Nanobody variants against a helix-hairpin-helix protein

The target is a helix-hairpin-helix DNA-binding motif class 1 domain-containing protein, or possibly one domain of it. The site is a largely hydrophobic surface formed by several helices and a loop near the C-terminus.

Target sequence: MARQELATLREQLLAVKGIGPETADSILLYALQKPVFVVDTYTKRILSRHGLIKAQADYTLLQGIFMHNLKKDVPLFKEYHALLVKLGKDFCRKQNPKCEICPLWSIKNV

Starting nanobody, numbered sequentially along the chain: QVQLQESGGGLVQAGGSLRLSCAASGSISSIVNTGWYRQAPGKQRELLASIFLGIFPKYADSVKDRFTISRDNAKNTVYLQINSLKPEDTAVYYCNSREYRSSGRFYSYWGQGTQVTVSS

Nothing here is measured: all structures and effects on binding are a model's predictions. Replacements are always in the nanobody, and the residues they contact are the target's. Each variant is built on and compared with the reference, the best design so far.

1. The first variant has isoleucine in place of Leu53, phenylalanine in place of Ile55 and isoleucine in place of Phe56, all in CDR2. Leu53 touches target Tyr80 and Leu84; Ile55 meets Phe66, Asn69 and Leu70; Phe56 covers Leu47, Leu52, Ile65 and Phe66. Predicted binding is about unchanged, so the starting design remains the reference. Ile56 keeps only Leu52, but Phe55 spreads onto Ile65 and Tyr80, perhaps compensating for the missing ring.

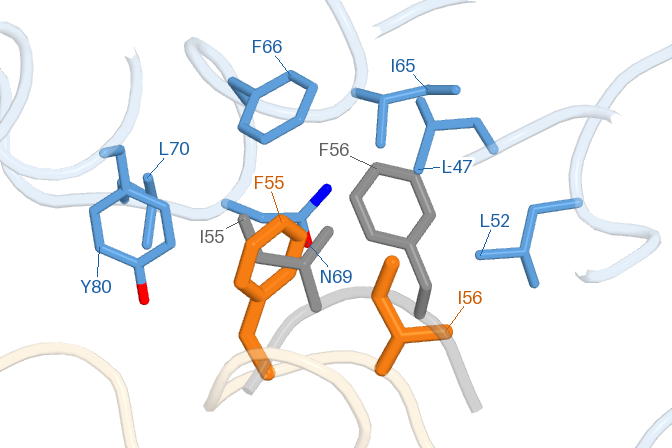
Phenylalanine in place of Ile55 and isoleucine in place of Phe56, with old side chains gray, new ones orange and target residues, including Ile65 and Phe66, blue. Dashes in these pictures mark polar contacts in a single prediction; the text counts only contacts that most of the models share.

2. Tyrosine goes in place of Ser29 in CDR1, with lysine in place of Arg98 and isoleucine in place of Phe106 in CDR3. Ser29 has no steady partner, Arg98 rests on target Pro103, and Phe106 touches Phe91, Ile101 and Pro103. The prediction is essentially level, and the reference stands. Tyr29 hydrogen-bonds to Asp73 and reaches Pro75, Leu76 and Glu79, but losses elsewhere, including binder Lys58's hydrogen bond to His50, may offset this.

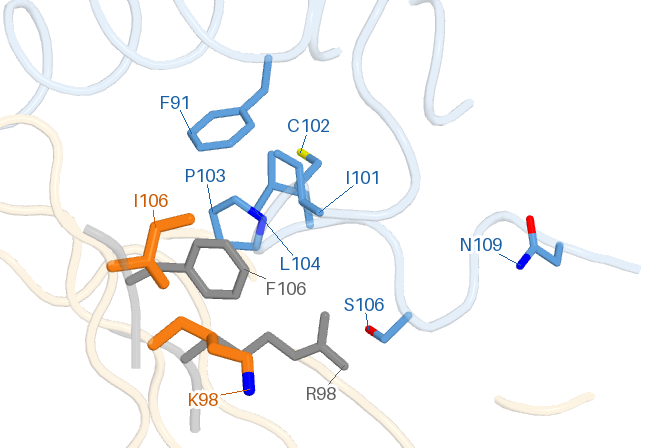
Isoleucine in place of Phe106 and lysine in place of Arg98, near target Phe91 and Pro103.

3. Asparagine in place of Phe56 and glutamine in place of Arg98 alter the contacts with the target's Leu47/Phe66 patch and Pro103, respectively. The predicted loss is large. The model finds no reliable placement for the nanobody, plausibly because a small polar amide covers a hydrophobic patch poorly, though either replacement could contribute.

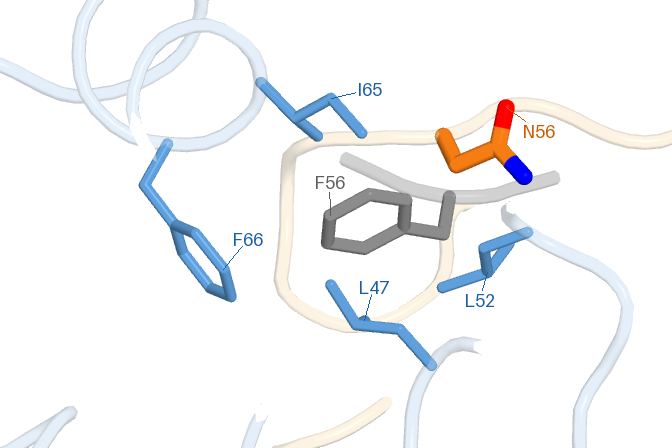
Asparagine in place of Phe56, beside target Leu47, Leu52, Ile65 and Phe66.

4. This variant carries glycine in place of Ser30, glutamine in place of Phe52 and glycine in place of Ser102, one per CDR. The serines make little or no contact, whereas Phe52 lies against target Ile46, Leu47, Leu52, Leu84, Leu87 and Leu104. The set is predicted to boost binding and becomes the reference. Gln52 touches Leu52, Leu104 and Trp105 and hydrogen-bonds to the Trp105 backbone, while binder Leu53 gains a backbone hydrogen bond to Tyr80. These bonds may outweigh the lost packing, although the glycines could also help.

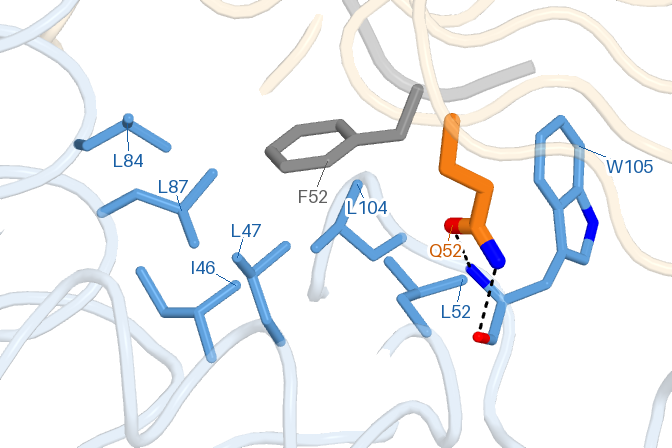
Glutamine in place of Phe52, near target Leu52, Leu104 and Trp105.

5. Next come lysine in place of Gly35 in CDR1, aspartate in place of Phe56 and tryptophan in place of Phe106. Gly35 has no steady contact, Phe56 covers its hydrophobic patch, and Phe106 now touches target Cys102 and Pro103. The variant comes out far behind in the prediction, without a dependable binding geometry. Burying aspartate's charge is a likely cost, and lysine may crowd the nanobody's own fold.

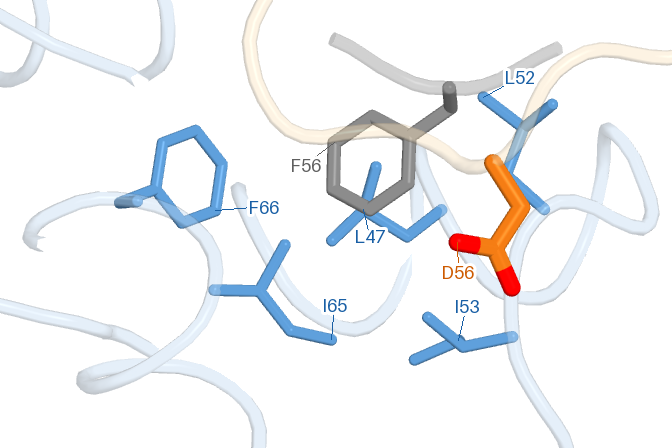
Aspartate in place of Phe56, overlaid on the reference pose near target Leu52 and Phe66.

6. Isoleucine in place of Phe56 is combined with valine in place of Arg98 and tryptophan in place of Phe106. The old residues hold the target's Phe66 patch and Pro103 loop. The combination is predicted to destabilize the complex greatly, and no trustworthy pose emerges. Ile56 is tolerated in variant 1, so the CDR3 replacements or the absence of a neighbouring Phe55 may matter here.

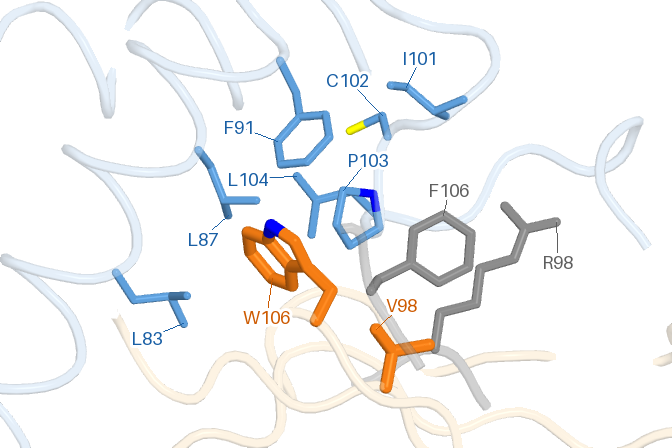
Tryptophan in place of Phe106 and valine in place of Arg98, around target Cys102 and Pro103.

7. Methionine goes in place of Asn33 in CDR1, and phenylalanine in place of Tyr59 in CDR2. Asn33 only grazes target Pro103, Leu104 and Trp105; Tyr59 has no steady partner. The modelled interaction gets stronger, and both replacements enter the reference. Met33 lies against Leu104 and Trp105, and that tryptophan also meets binder Ala60 and, faintly, Phe59. A flexible nonpolar chain probably suits this hydrophobic loop better than an amide, but neither replacement is tried alone.

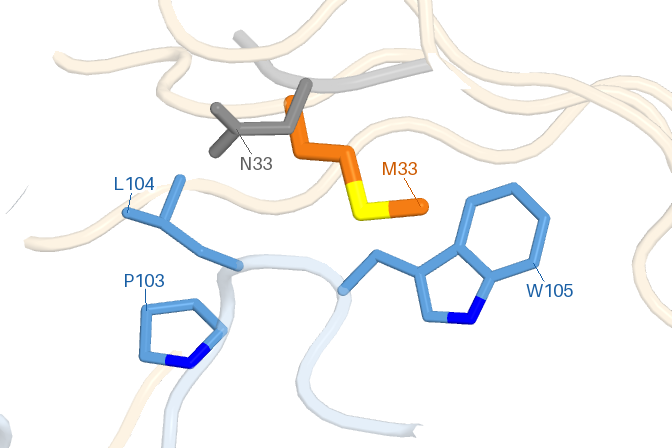
Methionine in place of Asn33, beside target Pro103, Leu104 and Trp105.

8. The replacements are tyrosine in place of Val32, phenylalanine in place of Leu53 and valine in place of Ile55. Val32, in CDR1, sits among target Leu83, Leu87, Pro103 and Leu104; Leu53 meets Tyr80, Leu84 and Leu104; Ile55 meets Phe66, Asn69 and Leu70. A large predicted loss follows. Both rings find new contacts, but binder Met33 and Ser50 leave Trp105, and Gln52 loses its hydrogen bond there. The added bulk may wedge the nanobody away from that loop.

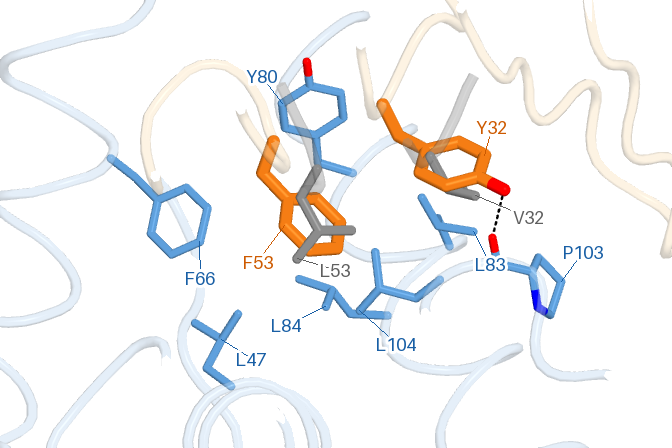
Phenylalanine in place of Leu53 and tyrosine in place of Val32, among target Tyr80, Leu83 and Leu104.

9. In CDR3, serine returns in place of Gly102, which skims target Lys86 and Asp90, and arginine goes in place of Phe106, which touches Cys102 and Pro103. The pair is predicted to diminish binding sharply. Ser102 hydrogen-bonds to Glu79 and Arg106 to the Ile101 backbone, yet binder Val32 loses Leu83, Leu87 and Pro103. The new polar contacts apparently cannot repay that central packing.

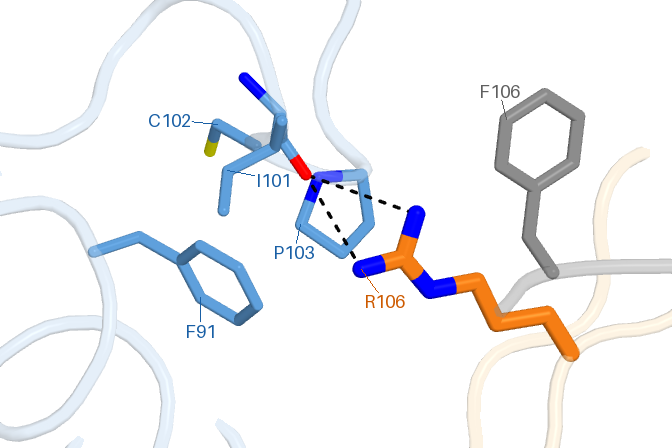
Arginine in place of Phe106 near target Ile101 and Pro103, with the reference overlaid on the new pose.

10. CDR2 receives alanine in place of Gly54, which brushes target Tyr80, and glutamate in place of Lys58, which lies along Trp105. The modelled interaction gets weaker. Glu58 instead contacts Ile107 and hydrogen-bonds to its backbone, while binder Met33 loses Leu104. Lysine's long, positively charged chain is probably a better neighbour for an indole ring than a carboxylate is.

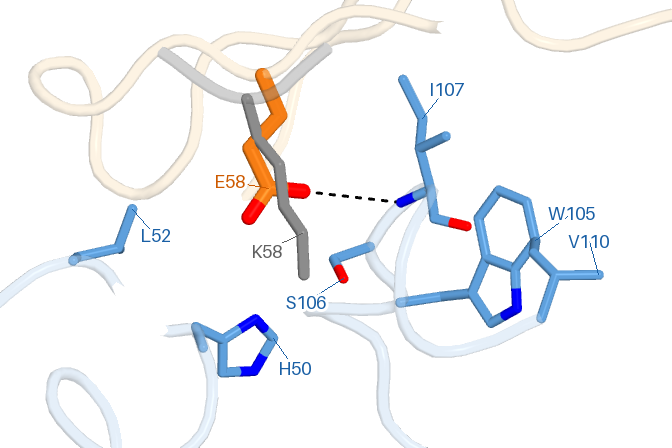
Glutamate in place of Lys58, near target Trp105 and Ile107.

11. This variant has leucine in place of Gly54, leucine in place of Arg98 and phenylalanine in place of Tyr100. Gly54 is near target Tyr80, and Arg98 hydrogen-bonds to the Pro103 backbone. Tyr100, in CDR3, bonds to Asp90 while resting on Leu83, Lys86, Leu87 and Phe91. The variant comes out behind in the prediction. Both hydrogen bonds vanish and the nanobody shifts, drawing its Val32 off Leu87, Pro103 and Leu104, which suggests those bonds help position it.

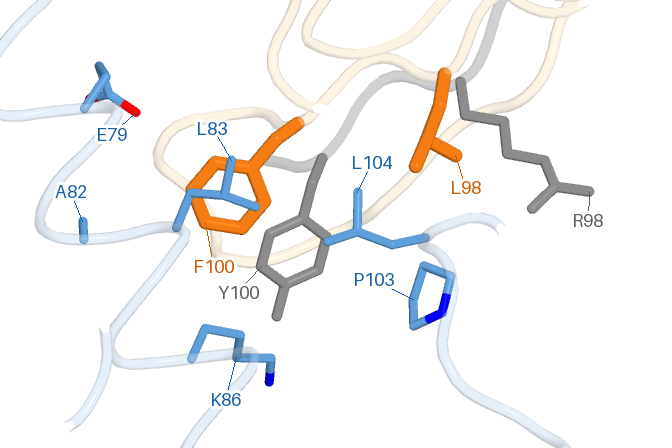
Phenylalanine in place of Tyr100 and leucine in place of Arg98 near target Lys86 and Pro103, with the reference overlaid on the new pose.

12. Isoleucine goes in place of Val32, tryptophan in place of Phe56 and proline in place of Phe106. The old residues touch the target around Leu87, Phe66 and Pro103, respectively. The modelled interaction becomes much weaker. Ile32 and Trp56 keep their predecessors' partners, while binder Lys58 and Ala60 lose Trp105. The contacts hardly explain so large a drop; proline may strain CDR3.

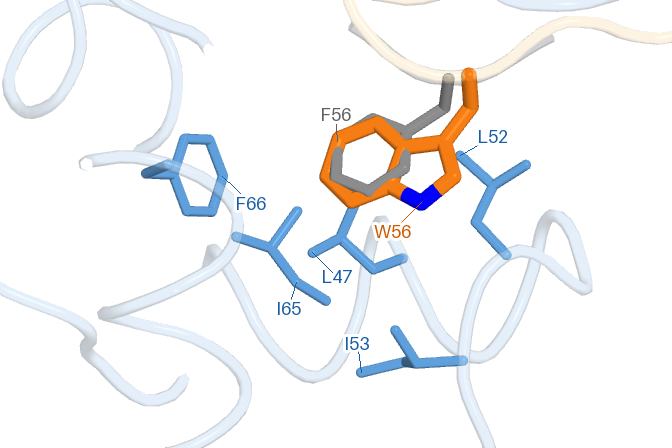
Tryptophan in place of Phe56, beside target Leu47, Leu52, Ile65 and Phe66.

13. Threonine in place of Arg98 and tyrosine in place of Phe106 change two residues resting on target Pro103. The result is a predicted loss. Thr98 scarcely reaches Pro103 and makes no bond to its backbone, and Tyr106 gives up Cys102. Threonine may simply be too short to hold this loop.

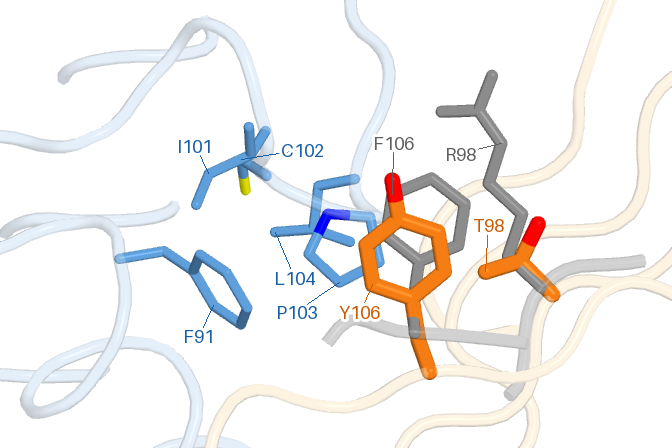
Tyrosine in place of Phe106 and threonine in place of Arg98, around target Cys102 and Pro103.

14. Here aspartate stands in place of Ser29, tryptophan in place of Val32 and tyrosine in place of Lys58. Ser29 now hydrogen-bonds to target Glu79, Val32 sits between Leu87 and Pro103, and Lys58 flanks Trp105. The set is predicted to destabilize the complex. The pose moves, Asp29 ends up near the like-charged Asp73, and binder Met33 and Ser50 lose Trp105. Repulsion and crowding by Trp32 are both plausible causes.

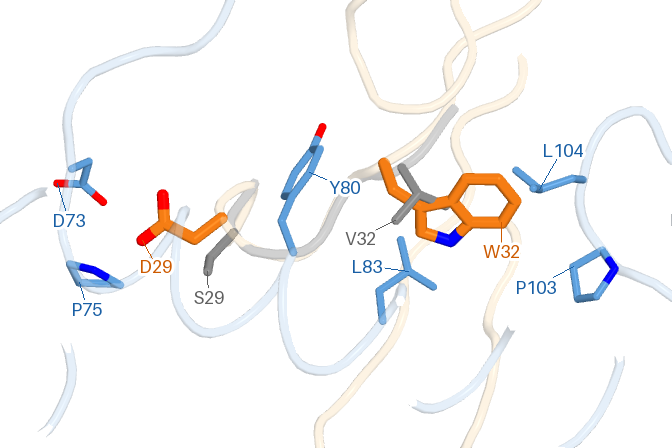
Tryptophan in place of Val32 and aspartate in place of Ser29 near target Asp73 and Leu83, with the reference overlaid on the new pose.

15. Methionine goes in place of Lys58, beside target Trp105, and phenylalanine in place of Tyr100, the hydrogen-bond partner of Asp90. This pair is predicted to diminish binding. Met58 keeps Trp105 and adds Leu52 and Ser106, while Phe100 retains the ring contacts. The missing hydroxyl is a likely cost, even though the backbone of binder Gly104 now bonds to Asp90.

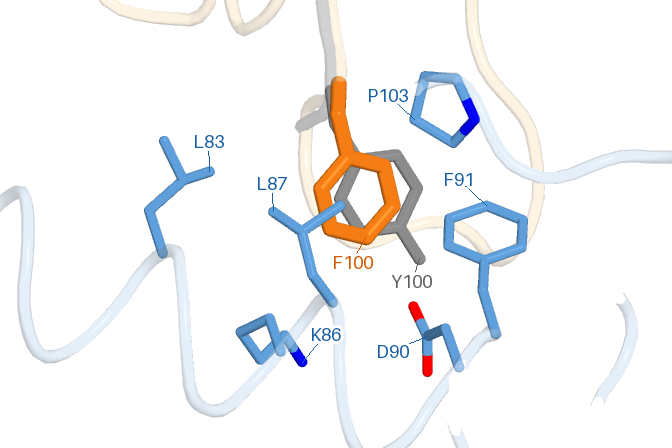
Phenylalanine in place of Tyr100, beside target Leu87, Asp90 and Phe91.

16. Lysine in place of Ser29 accompanies tryptophan in place of both Leu53 and Phe56. The old residues contact target Glu79, the Tyr80/Leu84 surface and the Phe66 patch, respectively. The variant falls behind in the prediction. Lys29 lacks serine's hydrogen bond, and although each tryptophan gains a partner, the nanobody shifts and its Val32 loses Leu83, Leu87 and Pro103. Larger rings seem to gain contact at a neighbour's expense.

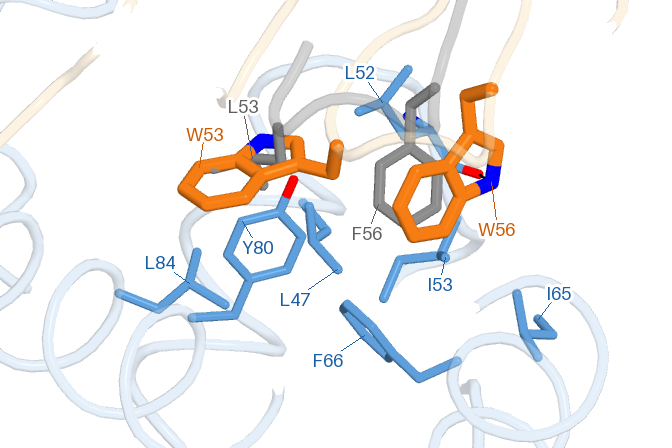
Tryptophan in place of Leu53 and Phe56, among target Leu52, Phe66, Tyr80 and Leu84.

17. Phenylalanine in place of Tyr100, which bonds to target Asp90, is paired with lysine in place of Arg101, which only grazes Lys86. The modelled interaction weakens. Phe100 loses Asp90, Lys101 has no steady partner, and binder Met33 leaves Leu104 and Trp105. Because the second replacement is conservative and peripheral, this is the clearest suggestion that the tyrosine hydroxyl matters.

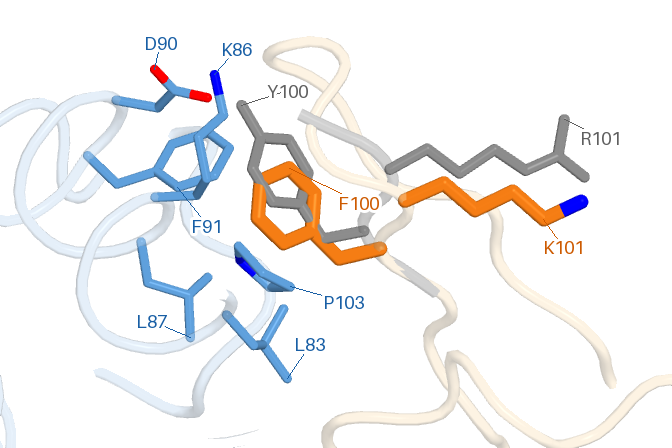
Phenylalanine in place of Tyr100 and lysine in place of Arg101, near target Lys86 and Asp90.

18. Glycine goes in place of Ile55, which covers target Phe66, Asn69 and Leu70, and tyrosine in place of Arg105, a CDR3 residue that just reaches Phe91. The predicted loss is severe, and the nanobody cannot be placed with confidence. Removing the isoleucine side chain probably uncovers hydrophobic surface and loosens CDR2, though Tyr105 may contribute.

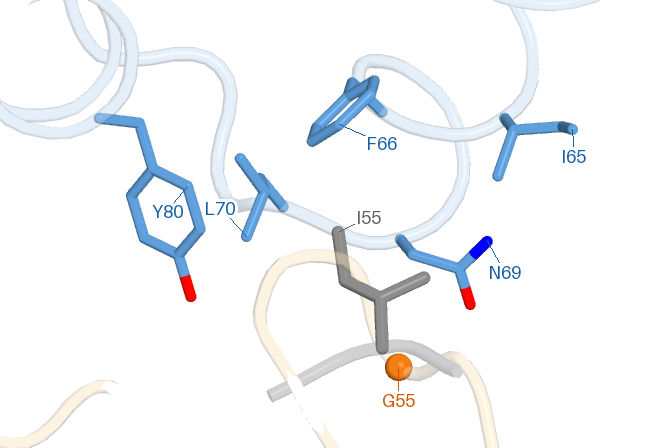
Glycine in place of Ile55, overlaid on the reference pose near target Phe66, Asn69 and Leu70.

19. CDR2 takes glutamate in place of Gly54, which lightly touches target Tyr80, and alanine in place of Pro57, which has no steady contact. Together they are predicted to diminish binding. Glu54 settles against Tyr80 and Ala57 still lacks a partner, so the contacts offer no explanation. Glycine and proline may help set the loop's shape.

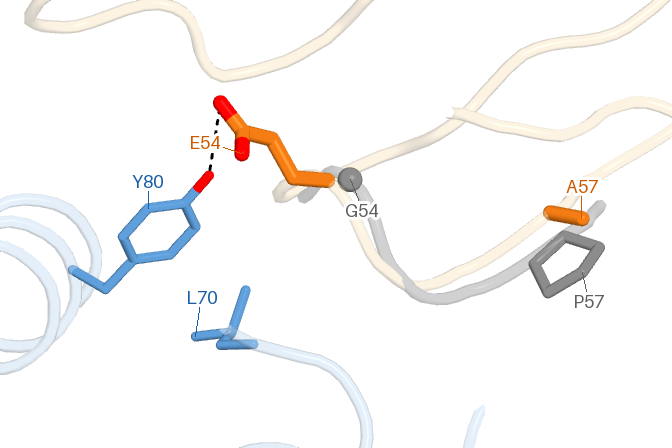
Glutamate in place of Gly54 and alanine in place of Pro57, near target Leu70 and Tyr80.

The best design is variant 7, which comes out far ahead of the start in the prediction and has a confidently modelled interface. It carries Gly30, Gln52 and Gly102 from variant 4, plus Met33 and Phe59.

Final nanobody: QVQLQESGGGLVQAGGSLRLSCAASGSISGIVMTGWYRQAPGKQRELLASIQLGIFPKFADSVKDRFTISRDNAKNTVYLQINSLKPEDTAVYYCNSREYRGSGRFYSYWGQGTQVTVSS

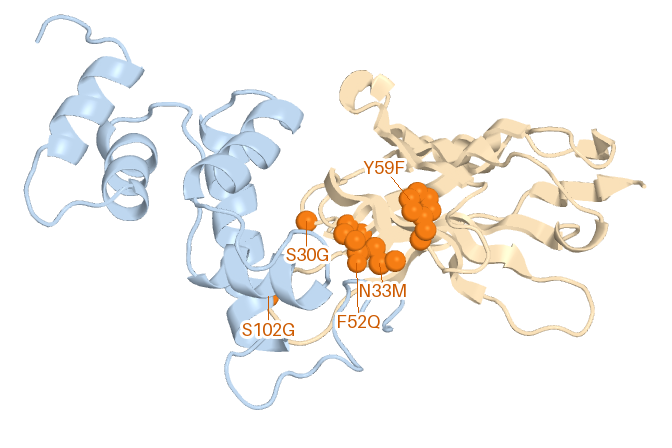
The final complex, with the target pale blue, the nanobody pale orange and side chains that differ from the start as orange spheres.

Against the target's helices, the predictions favor moderately sized hydrophobic side chains: binder Val32 and Leu53 in the centre, and Ile55 and Phe56 around target Phe66. They also favor tyrosine at binder position 100, combining ring packing with a hydrogen bond to target Asp90. Along the target's Pro103 to Trp105 loop, they favor packing from binder Met33, Lys58 and Phe106, with Gln52 and Arg98 long enough to hydrogen-bond to the loop's backbone.

Because replacements always come in groups, these individual preferences are inferences. The predictions argue against polar or charged residues at binder position 56, glycine at 55, phenylalanine at 100, shorter side chains at 98, large rings at 32 or 53, and an acid at 29 near target Asp73. They favor new contacts that preserve both the central packing and the hold on target Trp105.